# Sequence changes in a nanobody against a Pedobacter CSD domain-containing protein

Target, a CSD domain-containing protein from Pedobacter: MSQQRKGVVAHIDIEQNSGIIIDENCQDIYFSFKDLLSSVTINSWVYFEIVLSDNGLIATNIVAI

Starting nanobody, numbered sequentially along the chain: QVQLQESGGGLVQAGGSLRLSCTYSGQTFSIYRMGWFRQAPGKERETVATIAWVGDRTQYADAVKGRFTISRDNAKDTVYLEMNSLKPEDTAVYYCASKVPRGGGNSYYNWGQGTQVTVSS

The two are predicted to dock like this:
Amino acid sequence: MSQQRKGVVAHIDIEQNSGIIIDENCQDIYFSFKDLLSSVTINSWVYFEIVLSDNGLIATNIVAI
Amino acid sequence: QVQLQESGGGLVQAGGSLRLSCTYSGQTFSIYRMGWFRQAPGKERETVATIAWVGDRTQYADAVKGRFTISRDNAKDTVYLEMNSLKPEDTAVYYCASKVPRGGGNSYYNWGQGTQVTVSS
Repeated sequence: MSQQRKGVVAHIDIEQNSGIIIDENCQDIYFSFKDLLSSVTINSWVYFEIVLSDNGLIATNIVAI
Repeated sequence: QVQLQESGGGLVQAGGSLRLSCTYSGQTFSIYRMGWFRQAPGKERETVATIAWVGDRTQYADAVKGRFTISRDNAKDTVYLEMNSLKPEDTAVYYCASKVPRGGGNSYYNWGQGTQVTVSS
């Protein structure tokens, strides 16, 4: 079961179509642009869900607040 | 590559203060967090304080809360660690580090060379 989390977009890599969210526990959470449900920029606050992938925890269902 | 240069370490009496500086250069656009870490002889390296670029959000180890302050000066490409009320247990090599993404869900710290802080009783 996924838990909804809140965080802020800290980094965007246009070449890799990916970025980093820093959550409320100051954890760094990777995301791919394919998992965005809204446009985001650096400093955007988002809700998201965490899933376990082969490379660790990633953010999905990312929506701008 | 990001290059880091620490300065400001030295010998200080217990109760004293020091300010460490870390100047960063190179491909700094990838940095989204920086931090100070320390390693005492025979111990593992531990986090002292971090600062995230977004909102200048800081975190501190419990052992240094209220005594140490991390900050940055974008105009000088420098991150500081203000250390007050120093104790002998703060004696360690202090490292500056920058966190950069690697892609594929990974990030890593790029480390400086370290600066010695010695607190005498």

All structures and effects on binding described here were inferred from computer predictions, not measured.

## W53→P and P101→L

With W53→P and P101→L, the predicted interface was worse than that of the baseline, initially the starting nanobody. P101 in CDR3 had rested against the target's H11, while W53 in CDR2 had no consistent contact. The variant could not be placed reliably on the target. Adding or removing a proline alters backbone freedom, so either loop may have changed shape.

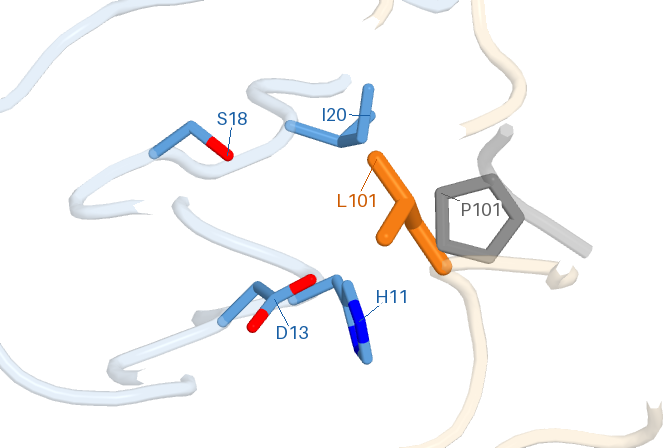
P101→L near the target's H11, D13, S18 and I20, with the old side chain gray, the new one orange and target residues blue. Here and below, any dashes link polar atoms that lie close in one sampled model; the discussion ignores those that don't recur across predictions.

## R33→Y and V54→Q

R33→Y with V54→Q seemed to diminish affinity. R33 in CDR1 had formed a salt bridge with the target's D28 and a hydrogen bond to its C26 backbone, while V54 in CDR2 lay against the target's V8 and A10. No dependable pose emerged. Tyrosine cannot supply the charge, and polar glutamine probably suited that nonpolar patch less well.

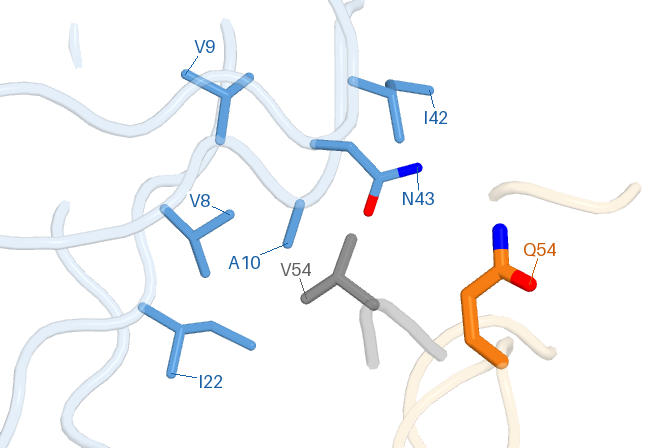
V54→Q, overlaid on the baseline pose, near the target's V8, A10, I22 and N43.

## A52→N and K99→E

Given A52→N and K99→E, the nanobody was expected to bind less well. A52 in CDR2 had grazed the target's I22, and K99 in CDR3 had made a second salt bridge to the target's D28. The new pose was uncertain, but glutamate would plausibly repel that aspartate, and asparagine is a polar neighbor for isoleucine.

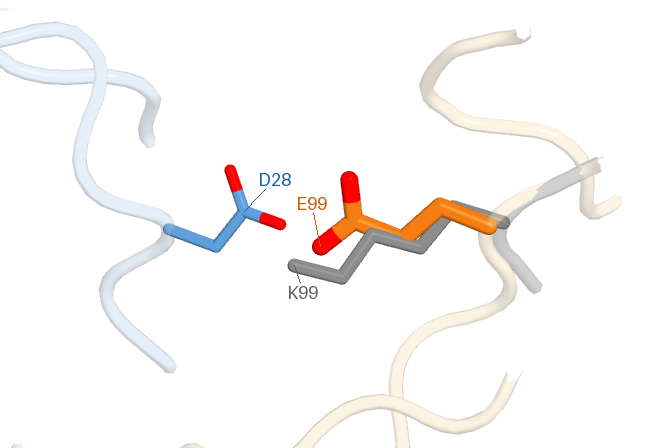
K99→E, overlaid on the baseline pose, beside the target's D28.

## Y32→T, A52→L, G104→Y and G105→S

The combination of Y32→T, A52→L, G104→Y and G105→S was predicted to weaken binding. Y32 in CDR1 had packed against the target's I20 and D28 and hydrogen-bonded to the latter, a reach threonine probably lacks. In CDR3, G104's backbone had bonded to the target's N55, while G105 brushed its Y30 and N55. With four changes and no trustworthy pose, the cause stayed open.

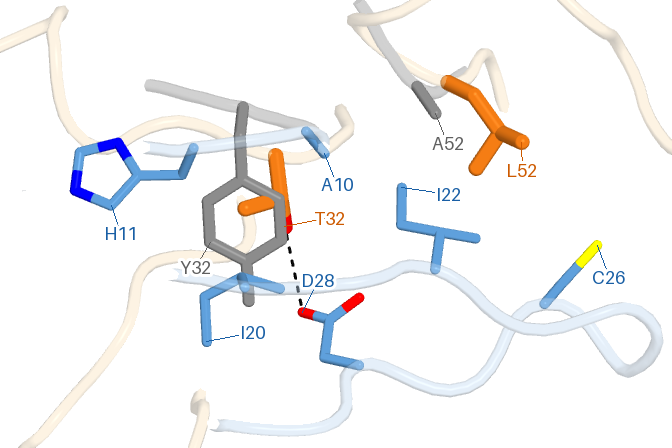
Y32→T and A52→L near the target's I20, I22, C26 and D28.

## F29→L and S30→N

Relative to the baseline, F29→L and S30→N left the modelled interaction about as strong. Both CDR1 positions had skimmed the target's H11. L29 still did, and N30 packed against it, while K99 stopped packing against the target's D28. These edge positions appeared tolerant, but the changes were not kept.

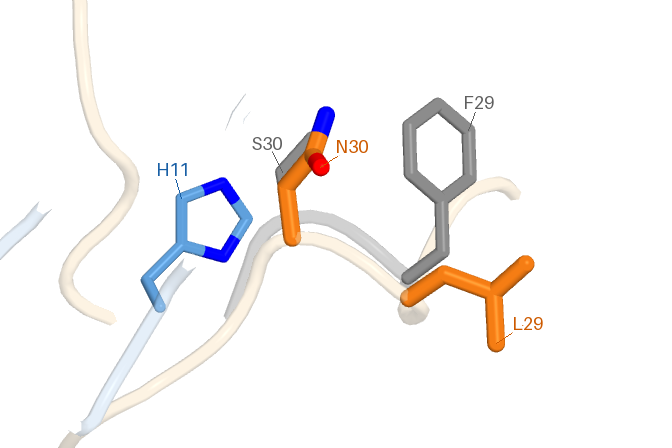
S30→N and F29→L beside the target's H11.

## F29→V, P101→L, G103→S and G104→N

Introducing F29→V, P101→L, G103→S and G104→N brought a decline in predicted binding, with no reliable pose. G103 had no regular contact, but P101 and G104 had engaged the target's H11 and N55. Proline and glycine often shape turns, so replacing three such residues may have distorted CDR3.

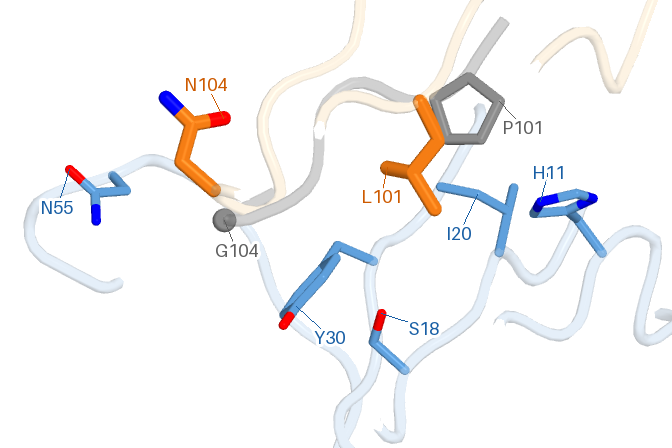
P101→L and G104→N near the target's H11, Y30 and N55.

## K99→Y and G105→D

K99→Y and G105→D gave a poorer computed interface than the baseline's. The pose was unresolved, but tyrosine could not have preserved K99's salt bridge to the target's D28. Aspartate also added negative charge to a loop facing that acidic residue, which may have compounded the loss.

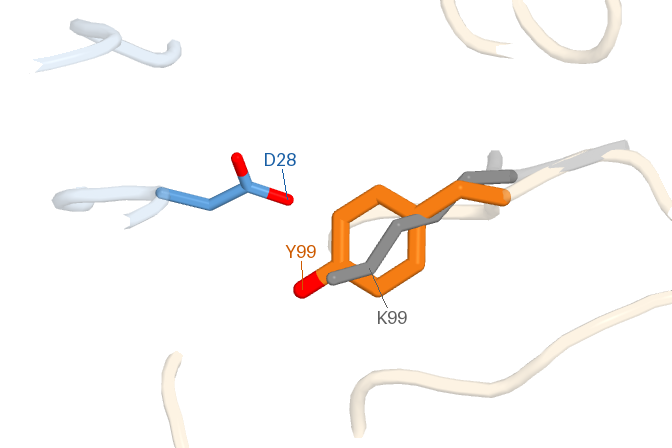
K99→Y, overlaid on the baseline pose, next to the target's D28.

## A52→V and G55→D

A52→V with G55→D seemed to enhance affinity greatly. Where alanine had only grazed the target's I22, valine packed against it, and the binder's Y32 gained contact with I22 too. Position 55, also in CDR2, merely traded a faint touch on the target's N43 for one on its V8.

Valine's two methyl groups plausibly filled a small hydrophobic gap. The earlier asparagine may have been too polar and leucine too large, although none was tested alone. This variant became the baseline.

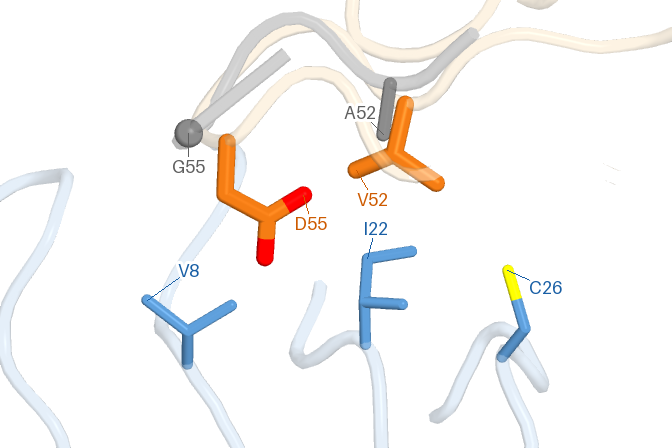
A52→V and G55→D near the target's V8, I22 and C26.

## F29→M, Y32→R, R33→K and S107→V

With F29→M, Y32→R, R33→K and S107→V, the nanobody was expected to bind far worse, and it had no dependable pose. Y32's ring had by now spanned the target's A10, H11, I20, I22 and D28, a surface arginine would probably cover poorly. Lysine kept R33's charge but lacked its branched array of hydrogen-bond donors. F29 and S107 had made only marginal contacts.

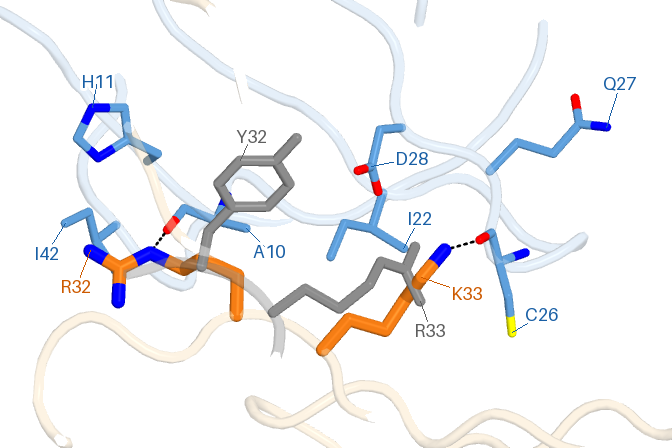
Y32→R and R33→K near the target's A10, H11, I22, C26 and D28.

## S30→L, Q59→L, G103→H and N106→V

Together, S30→L, Q59→L, G103→H and N106→V were predicted to weaken binding. Q59 in CDR2 had packed against the target's C26, which leucine scarcely reached. Positions 30 and 106 stayed peripheral. H103 gained a hydrogen bond to the target's Q16, and the binder's R57 met the target's C26. However, Y32 lost the target's A10 and H11, and G104 lost its bond to the target's N55. The gains apparently did not compensate.

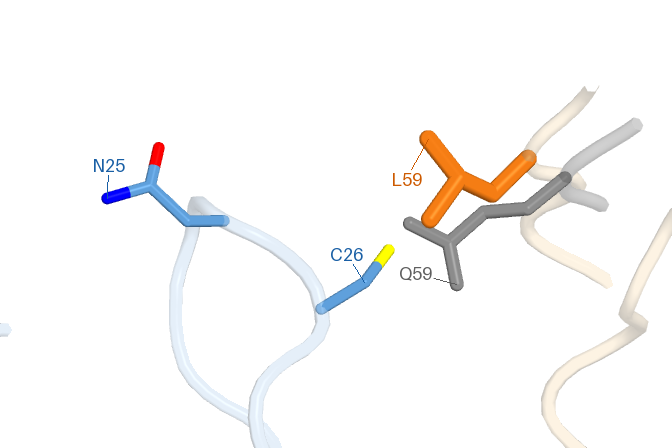
Q59→L beside the target's N25 and C26.

## F29→S and W53→F

Compared with the baseline, F29→S and W53→F made the modelled interaction stronger. Position 29 still only brushed the target's H11, and position 53 still had no lasting contact. Y32 even lost its packing on the target's A10, and G104 its bond to the target's N55. The contacts did not explain the gain. Both changes were carried forward.

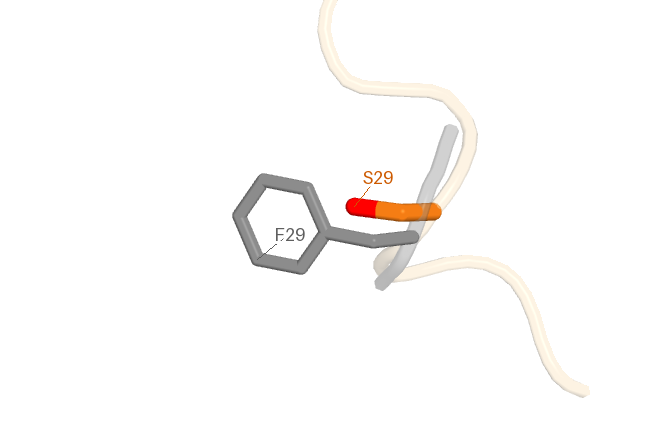
F29→S, with no target residue close enough to be drawn.

## D55→G, V100→R, P101→F and N106→G

Introducing D55→G, V100→R, P101→F and N106→G lowered predicted binding. Proline had touched only the target's H11, whereas F101 also spread over its D13, S18, G19, I20 and Y30. Both glycines gave up faint contacts, and position 100 remained unengaged. Meanwhile, R57 in CDR2 lost its packing and backbone hydrogen bond at the target's I22 and shifted toward its E24 and C26. The larger CDR3 footprint may have come at CDR2's expense.

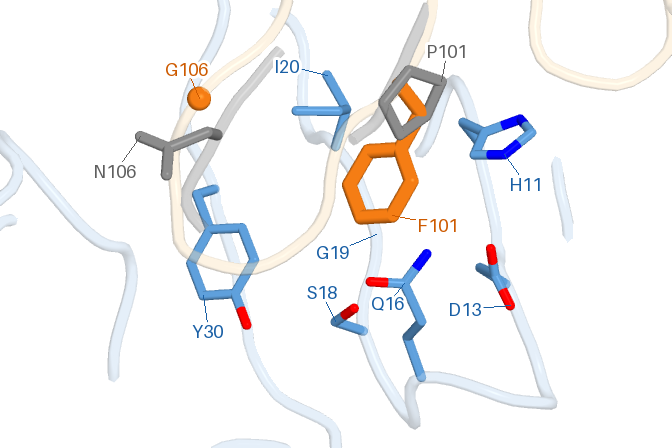
P101→F and N106→G near the target's H11, D13, S18, I20 and Y30.

## Y32→W and V54→N

For Y32→W and V54→N, the computed interface fell below the baseline's. Tryptophan kept the hydrogen bond to the target's D28 but lost its I22. N54 bonded to the target's N43, where valine had packed, and let go of its V8. R57's bond to the target's I22 also disappeared, as did packing by K99 and P101. A new polar contact seemed a poor exchange for that hydrophobic fit.

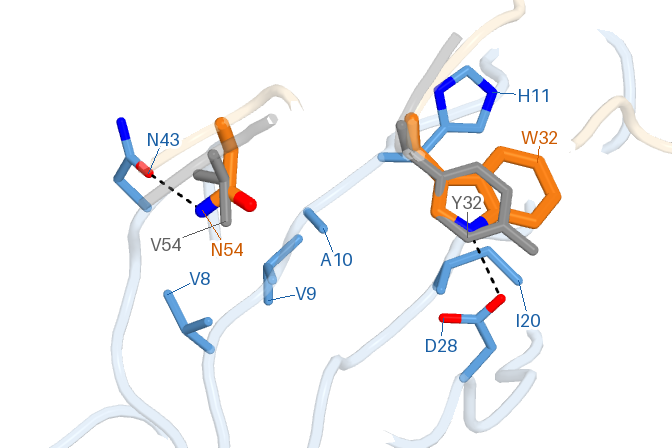
Y32→W and V54→N near the target's V8, A10, I20, D28 and N43.

## R57→M and G105→R

R57→M with G105→R seemed to diminish affinity sharply. R57 had packed against the target's I22 and hydrogen-bonded to the backbone of its I22 and D23. Methionine, whose side chain cannot donate such bonds, only rested on the target's C26. Since R105 gained packing on the target's Y30 and N55, and Y32 regained the target's A10, the lost bonds were the likelier cause.

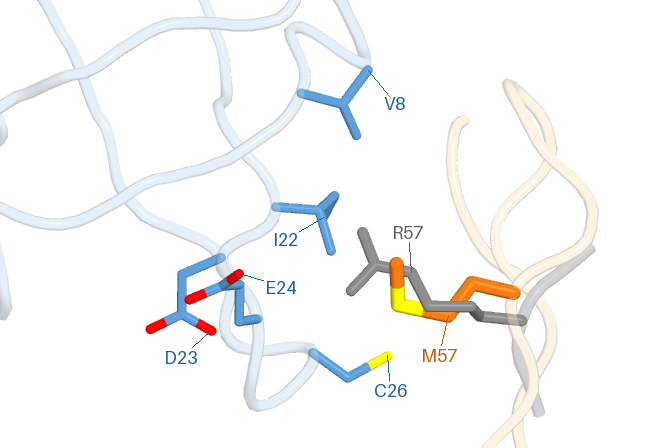
R57→M near the target's I22, D23, E24 and C26.

## V54→D, D55→P, R57→S and G104→R

Given V54→D, D55→P, R57→S and G104→R, the nanobody was expected to bind much more weakly, and no credible pose was found. Aspartate would put a charge by the target's V8 and A10, while serine was probably too short to replace R57's backbone bonds. D55 and G104 had been touching only lightly, though their replacements could have reshaped the loops.

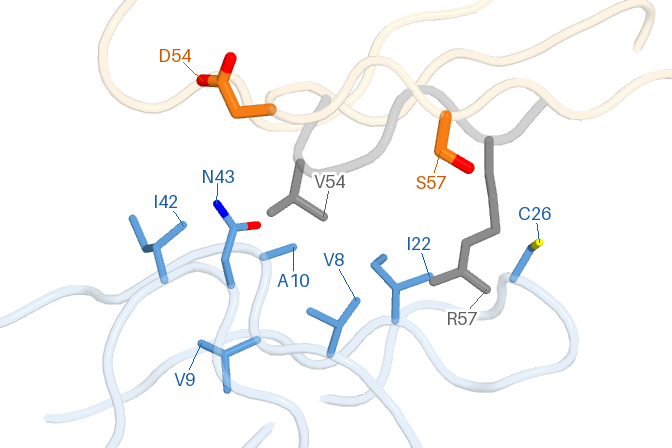
V54→D and R57→S near the target's V8, A10, I22 and N43.

## S30→G, V100→L, R102→S and G105→L

The set of S30→G, V100→L, R102→S and G105→L was predicted to strengthen binding. Position 30 still skimmed the target's H11, and positions 100 and 102 made no steady contact. G105 had brushed the target's Y30 and N55, but leucine packed against its Y30 and I58. The binder's S107 also gained packing and a hydrogen bond with that tyrosine.

Y32, R57 and K99 each lost a packing contact. The new hydrophobic patch plausibly outweighed these losses, though L105 was not tested alone. All four changes entered the baseline.

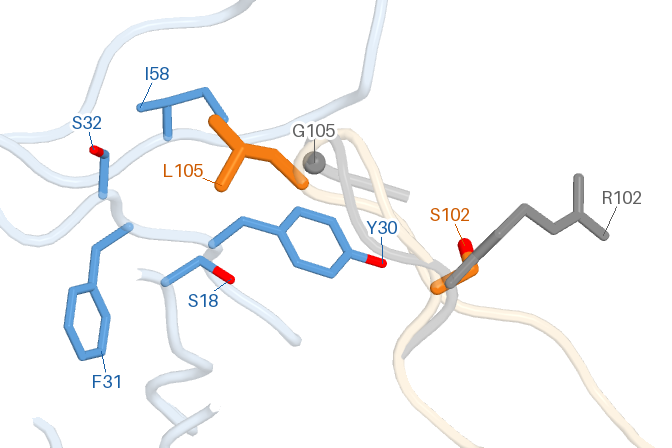
G105→L and R102→S near the target's S18, Y30 and I58.

## R33→Q, V54→S, Q59→Y and N106→W

Against the baseline, R33→Q, V54→S, Q59→Y and N106→W made the modelled interaction far weaker, leaving the pose uncertain. Glutamine could not keep the salt bridge to the target's D28, and serine offered its V8 and A10 little nonpolar surface. The two aromatic rings may also have crowded the target's C26 and Y30.

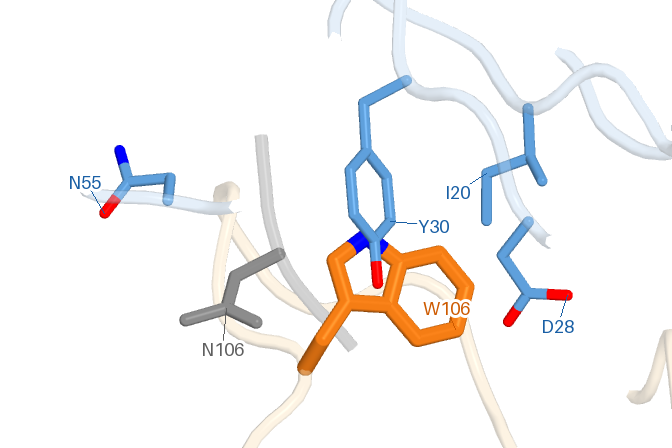
N106→W, overlaid on the baseline pose, near the target's I20, D28, Y30 and N55.

## The final design and what the predictions favored

The best design carried F29→S, S30→G, A52→V, W53→F, G55→D, V100→L, R102→S and G105→L. It had a confidently modelled interface and was predicted to bind far better than the starting nanobody.

Final sequence: QVQLQESGGGLVQAGGSLRLSCTYSGQTSGIYRMGWFRQAPGKERETVATIVFVDDRTQYADAVKGRFTISRDNAKDTVYLEMNSLKPEDTAVYYCASKLPSGGLNSYYNWGQGTQVTVSS

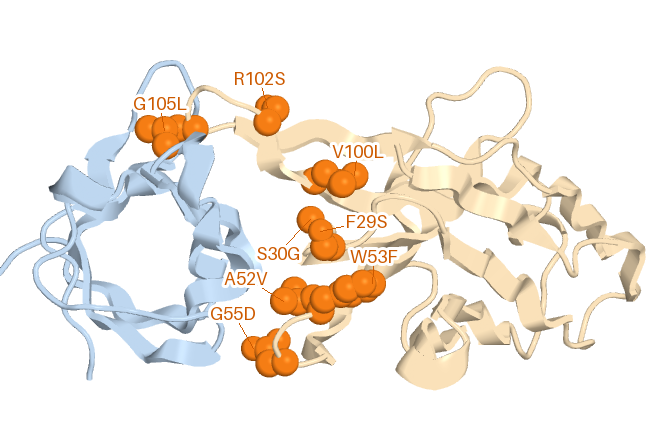
The final complex, with the target pale blue, the binder pale orange and side chains differing from the start as orange spheres.

Most changes were tested in groups, so individual preferences remained inferences. Around the target's D28, the predictions favored positive charge at binder positions 33 and 99, plus a tyrosine at 32 that also covered the target's I20 and I22. They favored arginine at 57 for bonding to the target's I22 and D23 backbone.

Nonpolar patches appeared to want modest aliphatic side chains: V52 against the target's I22, V54 against its V8 and A10, and L105 against its Y30 and I58. The binder's Q59, P101, G104 and S107 completed the interface at the target's C26, H11, N55 and Y30, respectively, while positions 29 and 30 tolerated variation.

The predictions argued against removing the charges at 33, 57 or 99, placing polar residues at 52 or 54, replacing Y32, P101 or G104, or adding contacts at the expense of the established ones.